Student: The target is the small metal-binding protein from Zetaproteobacteria: MKKILFLFSLLAFSLPAHAGLTSVEDRAQEVRAQVEGNNNYHAELARQFATIAVTEKGEHDTQTAQEFIKMAEEHAAQAGGAQ

The starting minibinder is: MTPEERKLLIKELQKVKQAAEKRLKKAGGGKEAIRIKRLIATLQAIIKKFEKELLEAELEEELHQ

Modelled complex:
């Protein structure tokens, strides 16, 4: 029933404004902004996974960093949907 | 976050840790194994932090009754 917002608004498929190359740190900042003030368990997982991703990038484990930031983004999206 | 949601958070983190442990078994050795061991230690530290918070929240609930 809840549509996927396919979106006669059309903005969902525009390129994420400027970056297939956005850094892990930028993505973590976006995740934290997206879940700011949200206290459910998805929001908290998103925050923890974003922190792990930045840490792993700092340790030069780019593959692990990418895996964790992706999980962070997925949970951040679900944090809004669980409302 | 309710205590029930906090328990679910801990369980999700444990699943991620278990997946990392499976990767460690397949990694053989060398730099990949070292990186996975570090990740597991990080996940364990986060889990312990939330387990402590869960215990504190449960104690507060009992006192607040």
């Amino acid at each position: 029933m809840k549509k996927i917002l396919f979106l006669f608004s059309l903005l969902a498929f525009s390129l994420p404004a400027h970056a297939g190359l956005t850094s892990v740190e930028d993505r973590a900042q976006e995740v934290r902004a997206q879940v700011e003030g949200n206290n459910n368990y998805h929001a908290e997982l998103a925050r923890q996974f974003a922190t792990i991703a930045v840490t792993e990038k700092g340790e030069h484990d780019t593959q692990t960093a990418q895996e964790f930031i992706k999980m962070a983004e997925e949970h951040a999206a679900q944090a809004g949907g669980a409302q | 976050m309710t205590p029930e949601e906090r328990k679910l958070l801990i369980k999700e983190l444990q699943k991620v840790k278990q997946a990392a442990e499976k990767r460690l078994k397949k990694a053989g050795g060398g730099k990949e194994a070292i990186r996975i061991k570090r990740l597991i230690a990080t996940l364990q530290a986060i889990i312990k932090k939330f387990e402590k918070e869960l215990l504190e929240a449960e104690l507060e609930e009992e006192l607040h009754q």

Every structure and binding outcome here is predicted, not measured.

Does swapping the binder's Leu9 to Asp, Leu39 to Arg and Lys49 to Glu leave affinity intact?

Tutor: No, predicted affinity drops sharply, and no reliable pose emerges. Leu9 originally rests on target Glu44 and Leu45, and Leu39 on target Phe68. Charges probably suit these largely oily spots poorly.

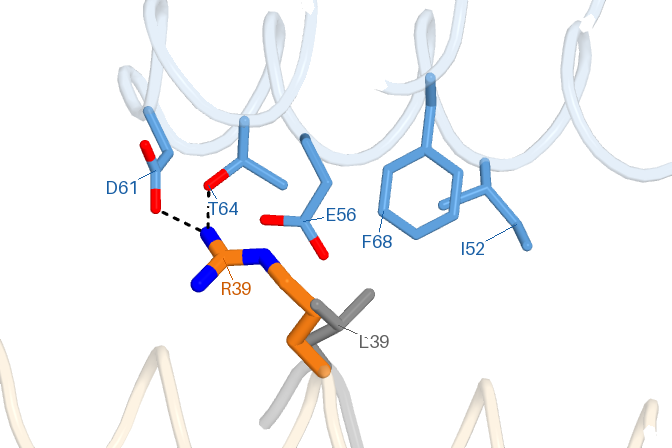
Leu39 to Arg, old side chain gray and new orange, with target residues including Thr64 and Phe68 in blue. The close-ups each come from a single predicted structure, whose polar contacts are dashed; the text goes by what most predictions agree on, which may be fewer bonds.

Student: Is the variant with Met1 to Leu and Leu8 to Phe stronger than the baseline?

Tutor: No, it is predicted to be far weaker. Position 1 trades target Glu44 for Asn40, while Phe8 leaves target Tyr41 and only grazes His42. Poorer coverage of the tyrosine ring may contribute.

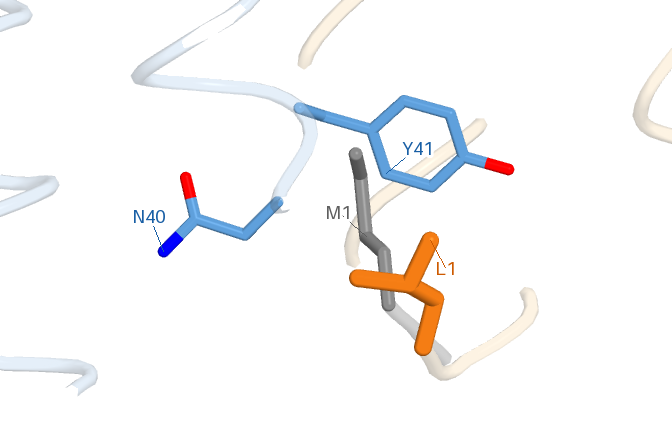
Met1 to Leu near target Asn40 and Tyr41, with the old binder laid onto the new pose.

Student: After Arg23 to Gln and Arg38 to Ile, does the binder attach better?

Tutor: No, modelled attachment is much poorer, with no dependable pose. Arg23 forms a salt bridge with target Glu67, and Arg38 with target Glu56. Neutral replacements cannot pair these charges, a plausible cost.

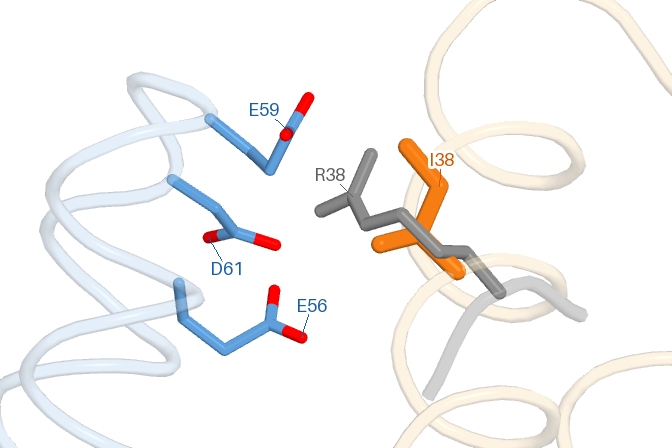
Arg38 to Ile beside target Glu56, Glu59 and Asp61.

Student: Does affinity survive Glu5 to Asp and Val16 to Gly?

Tutor: No, computed affinity falls steeply. Asp5 still touches target Tyr41, but Gly16 loses valine's hold on target Phe49 and Phe68. Glycine lacks a side chain and can loosen helices, making it the likelier cause.

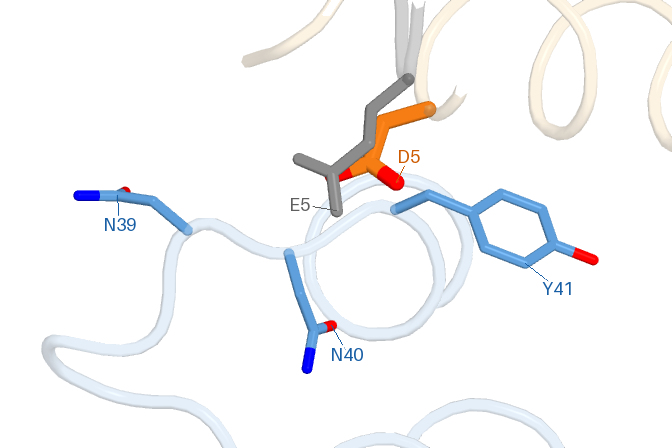
Glu5 to Asp near target Asn39, Asn40 and Tyr41.

Student: Do Leu8 to Phe, Leu13 to Ser and Arg23 to Leu make a stronger binder?

Tutor: No, a far weaker one is predicted, its placement uncertain. Small, polar serine probably cannot replace Leu13 against target Leu45 and Phe49, and Leu23 cannot form the bridge to target Glu67.

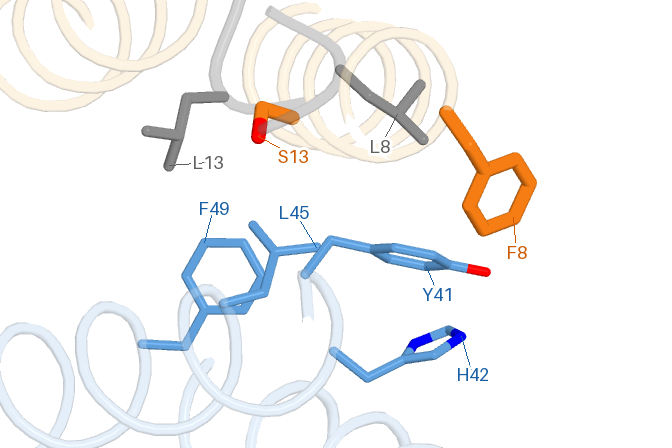
Leu13 to Ser and Leu8 to Phe, with target Tyr41, His42, Leu45 and Phe49.

Student: Is attachment better after Glu5 to Asp, Leu8 to Lys and Glu12 to Ile?

Tutor: Yes, predicted attachment improves, and this becomes the baseline. Asp5 and Lys8, on the first helix, stay against target Tyr41. Where Glu12 meets only target Leu45, Ile12 also reaches Tyr41, as binder Leu9 now does. Isoleucine plausibly suits this oily patch better, though the round isolates no swap.

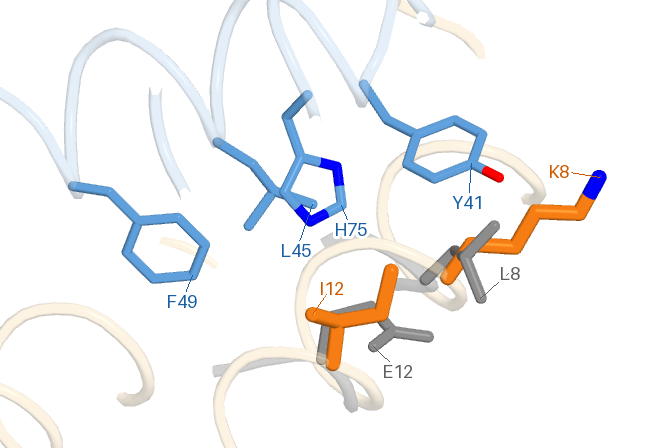
Glu12 to Ile and Leu8 to Lys, with target Tyr41, Leu45 and Phe49.

Student: Do Asp5 to Glu, Val16 to Lys and Ile46 to Met preserve affinity?

Tutor: No, expected affinity plunges, leaving no trustworthy pose. Lysine brings charge to where Val16 meets target Phe49 and Phe68, a likely mismatch. Replacing Ile46, which lies against target Gln48 and Ile52, may also matter.

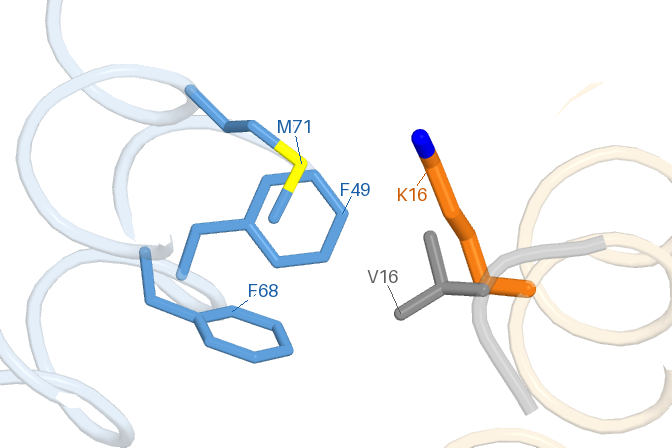
Val16 to Lys near target Phe49, Phe68 and Met71.

Student: With Asp5 to His, Arg23 to His and Lys49 to Tyr, is binding stronger?

Tutor: No, it is computed to be much weaker. Mostly neutral histidine is a doubtful substitute for Arg23 opposite target Glu67. Baseline Asp5 touches target Tyr41 and Lys49 skims target Gln48, but without a credible pose their replacements' contacts are unknown.

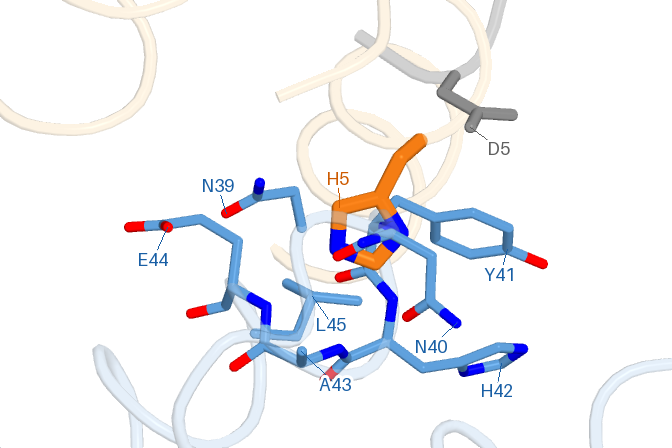
Asp5 to His near target Asn40, Tyr41 and Glu44, with the variant laid onto the earlier pose.

Student: Do Leu9 to Val and Thr42 to Arg help the binder attach?

Tutor: Yes, modelled attachment improves, and both carry forward. Val9 keeps leucine's contacts with target Tyr41, Glu44 and Leu45. On the second helix, Thr42 only brushes target Ile52, whereas Arg42 reaches target Thr55 and bridges to Glu56 and Glu59. A long, positive side chain seems suited to this acidic patch, though valine may share the credit.

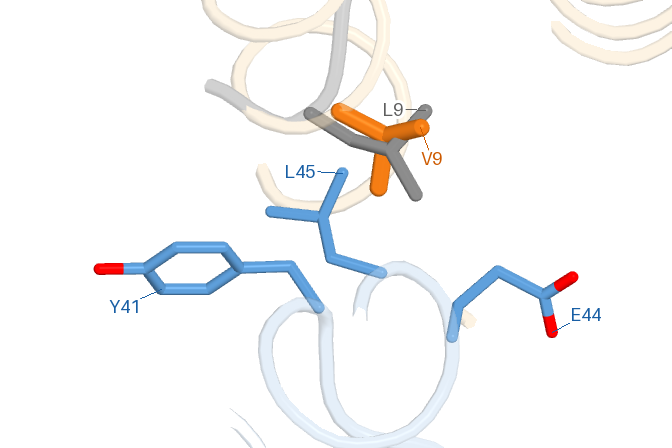
Leu9 to Val beside target Tyr41, Glu44 and Leu45.

Student: Is affinity intact after Asp5 to Ala and Arg42 to Met?

Tutor: No, predicted affinity drops heavily. Ala5 scarcely reaches target Tyr41. Met42 lies on target Ile52 and Thr55 without arginine's salt bridges, and binder Arg35 loses its bridge to target Asp61. Either swap could be responsible.

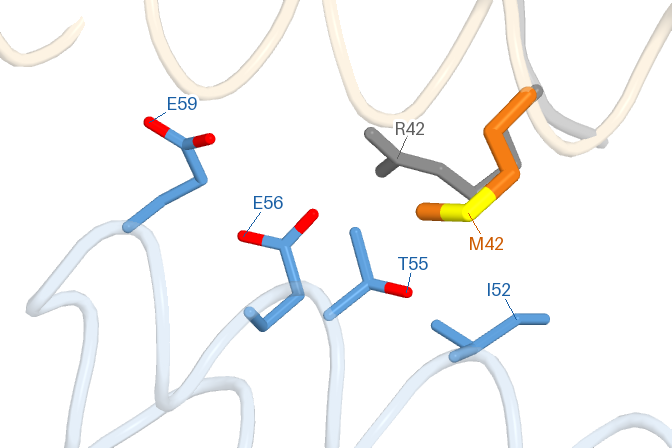
Arg42 to Met among target Ile52, Thr55, Glu56 and Glu59.

Student: Is the variant with Ile46 to Val and Phe50 to Asp stronger?

Tutor: Yes, it is predicted to be stronger and becomes the baseline. Val46 eases away from target Gln48 and Ile52. Asp50 replaces phenylalanine's packing on target Glu44 and Gln48 with a hydrogen bond to Gln48, despite Glu44's like charge. Binder Arg6 and Arg38 gain bridges to target Glu44 and Glu56 respectively, perhaps outweighing that repulsion.

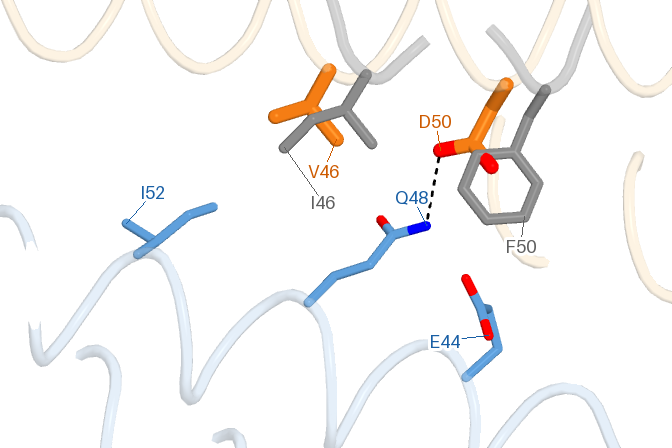
Phe50 to Asp and Ile46 to Val, with target Glu44, Gln48 and Ile52.

Student: Does it attach better with Val46 to Thr and Glu62 to Ala?

Tutor: No, computed attachment is about as before, so the baseline stays. Threonine, similar to valine in shape, likewise skims target Gln48 and Ile52. Position 62 has no lasting target contact either way.

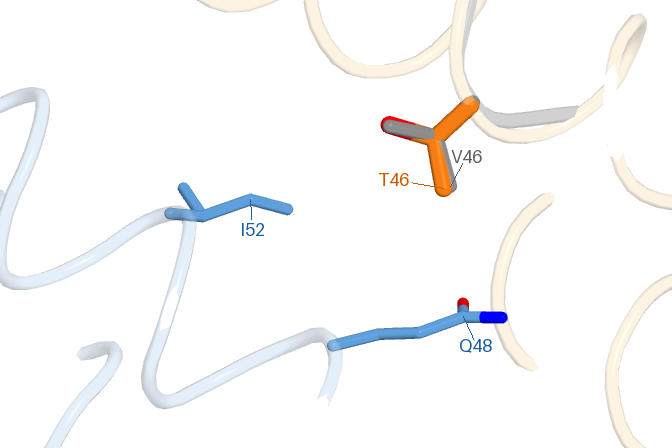
Val46 to Thr near target Gln48 and Ile52.

Student: Does affinity hold with Arg6 to Leu, Val9 to Asp and Arg38 to Glu?

Tutor: No, predicted affinity falls greatly, and the pose is unresolved. The swaps remove arginines paired with target Glu44, Glu56 and Glu59. Glu38 probably faces repulsion, while Asp9 would put charge against target Leu45.

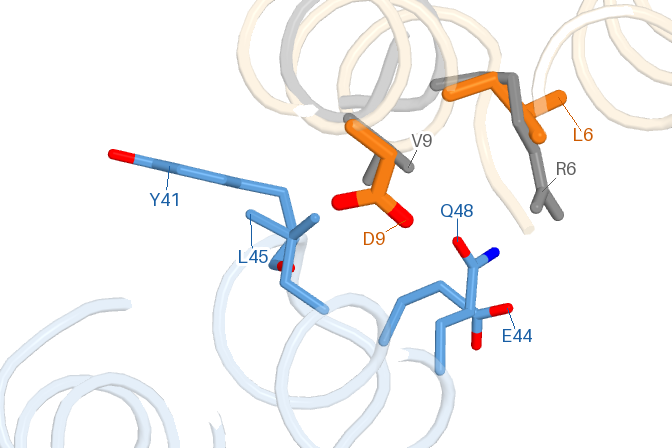
Val9 to Asp and Arg6 to Leu near target Tyr41, Glu44 and Leu45, with the variant laid onto the earlier pose.

Student: Do Arg35 to Asp and Arg42 to Leu strengthen binding?

Tutor: No, predicted binding is about equivalent, and neither is kept. Asp35 still touches target Asp61 despite their like charges. Leu42 gives up its predecessor's bridges but nestles against target Ile52 and Thr55, while binder Arg38 shifts a bridge from target Glu59 to Asp61. These adjustments may compensate.

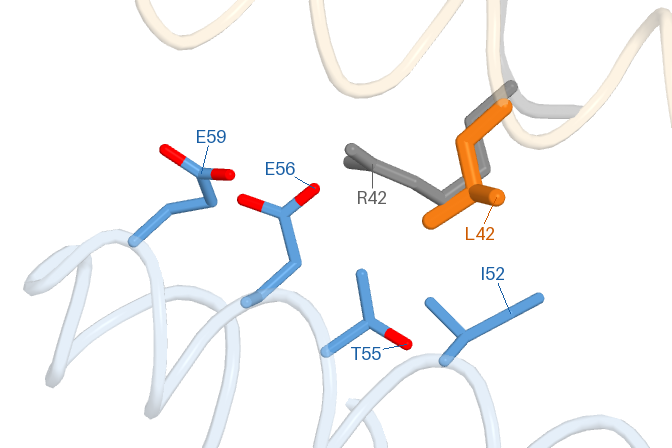
Arg42 to Leu among target Ile52, Thr55, Glu56 and Glu59.

Student: Is attachment improved by Asp5 to Lys and Leu39 to Lys?

Tutor: No, it is modelled as far poorer. Lys5 loses aspartate's hydrogen bond to the backbone of target Tyr41. Lys39 keeps leucine's contacts with target Thr64 and Phe68 and adds a bridge to Glu67, but binder Val16 loses target Phe49 and Phe68. The new bridge apparently cannot repay those losses.

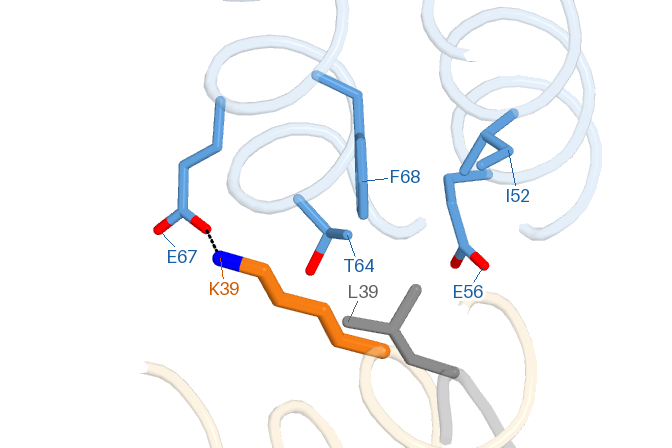
Leu39 to Lys beside target Thr64, Glu67 and Phe68.

Student: Do Lys8 to Glu, Lys26 to Ala and Asp50 to Asn leave affinity intact?

Tutor: Yes, expected affinity is about the same, and the baseline stands. Position 8 leans on target Tyr41 with either charge, position 26 makes no steady contact, and Asn50 retains the hydrogen bond to target Gln48. Removing the like charge near target Glu44 brings no evident gain here.

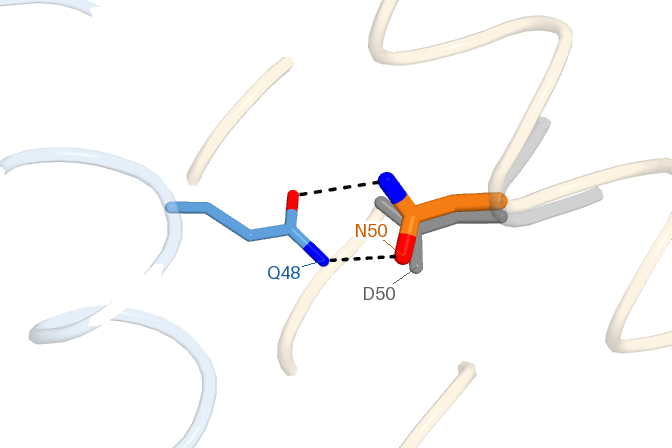
Asp50 to Asn beside target Gln48.

Student: Is the binder stronger with Met1 to Thr and Ile12 to Leu?

Tutor: No, it is predicted to be weaker. Position 1 exchanges contact with target Glu44 for a hydrogen bond to the backbone of target Asn39. Leu12 keeps target Leu45 but trades Tyr41 for Phe49, suggesting that side-chain shape matters, although neither swap is tested alone.

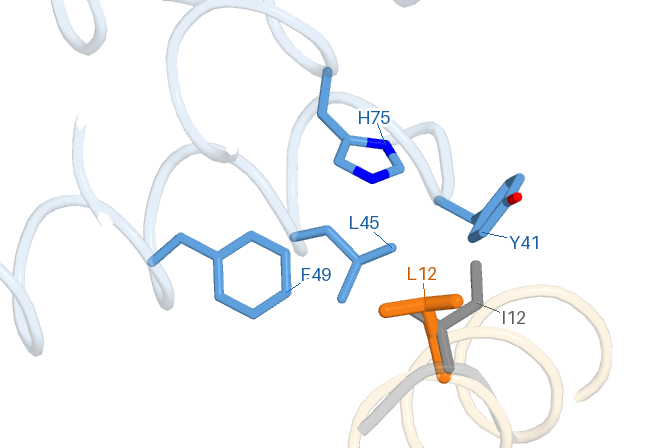
Ile12 to Leu among target Tyr41, Leu45 and Phe49.

Student: Which design comes out best overall?

Tutor: The baseline from round eleven, predicted to bind far better than the start. It carries Glu5 to Asp, Leu8 to Lys, Leu9 to Val, Glu12 to Ile, Thr42 to Arg, Ile46 to Val and Phe50 to Asp: MTPEDRKKVIKILQKVKQAAEKRLKKAGGGKEAIRIKRLIARLQAVIKKDEKELLEAELEEELHQ

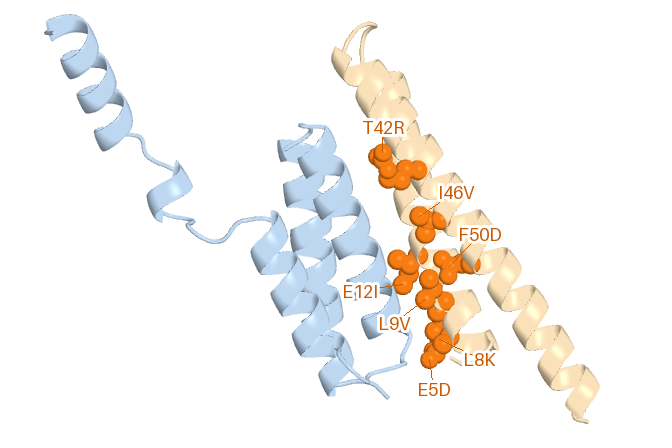
The whole final complex, target pale blue and binder pale orange, with side chains that differ from the start as orange spheres.

Student: What does this target want from a binder?

Tutor: The predictions favor a hydrophobic center, with binder Val9, Ile12, Leu13, Val16, Leu39 and Leu43 covering target Tyr41, Leu45, Phe49 and Phe68. Around it they favor arginines facing the target's acids: Arg6 for Glu44, Arg23 for Glu67, and Arg38 and Arg42 for Glu56 and Glu59, though leucine serves at 42 alongside Asp35. Hydrogen bonds come from Asp5 to the backbone of target Tyr41, and from Asp or Asn at 50 to target Gln48.

Because the swaps come in groups, individual preferences are inferred. Still, the predictions argue against charge at binder positions 9, 16 and 39, shrinking 13 or 16, removing Arg23 or Arg38, and uncovering target Tyr41.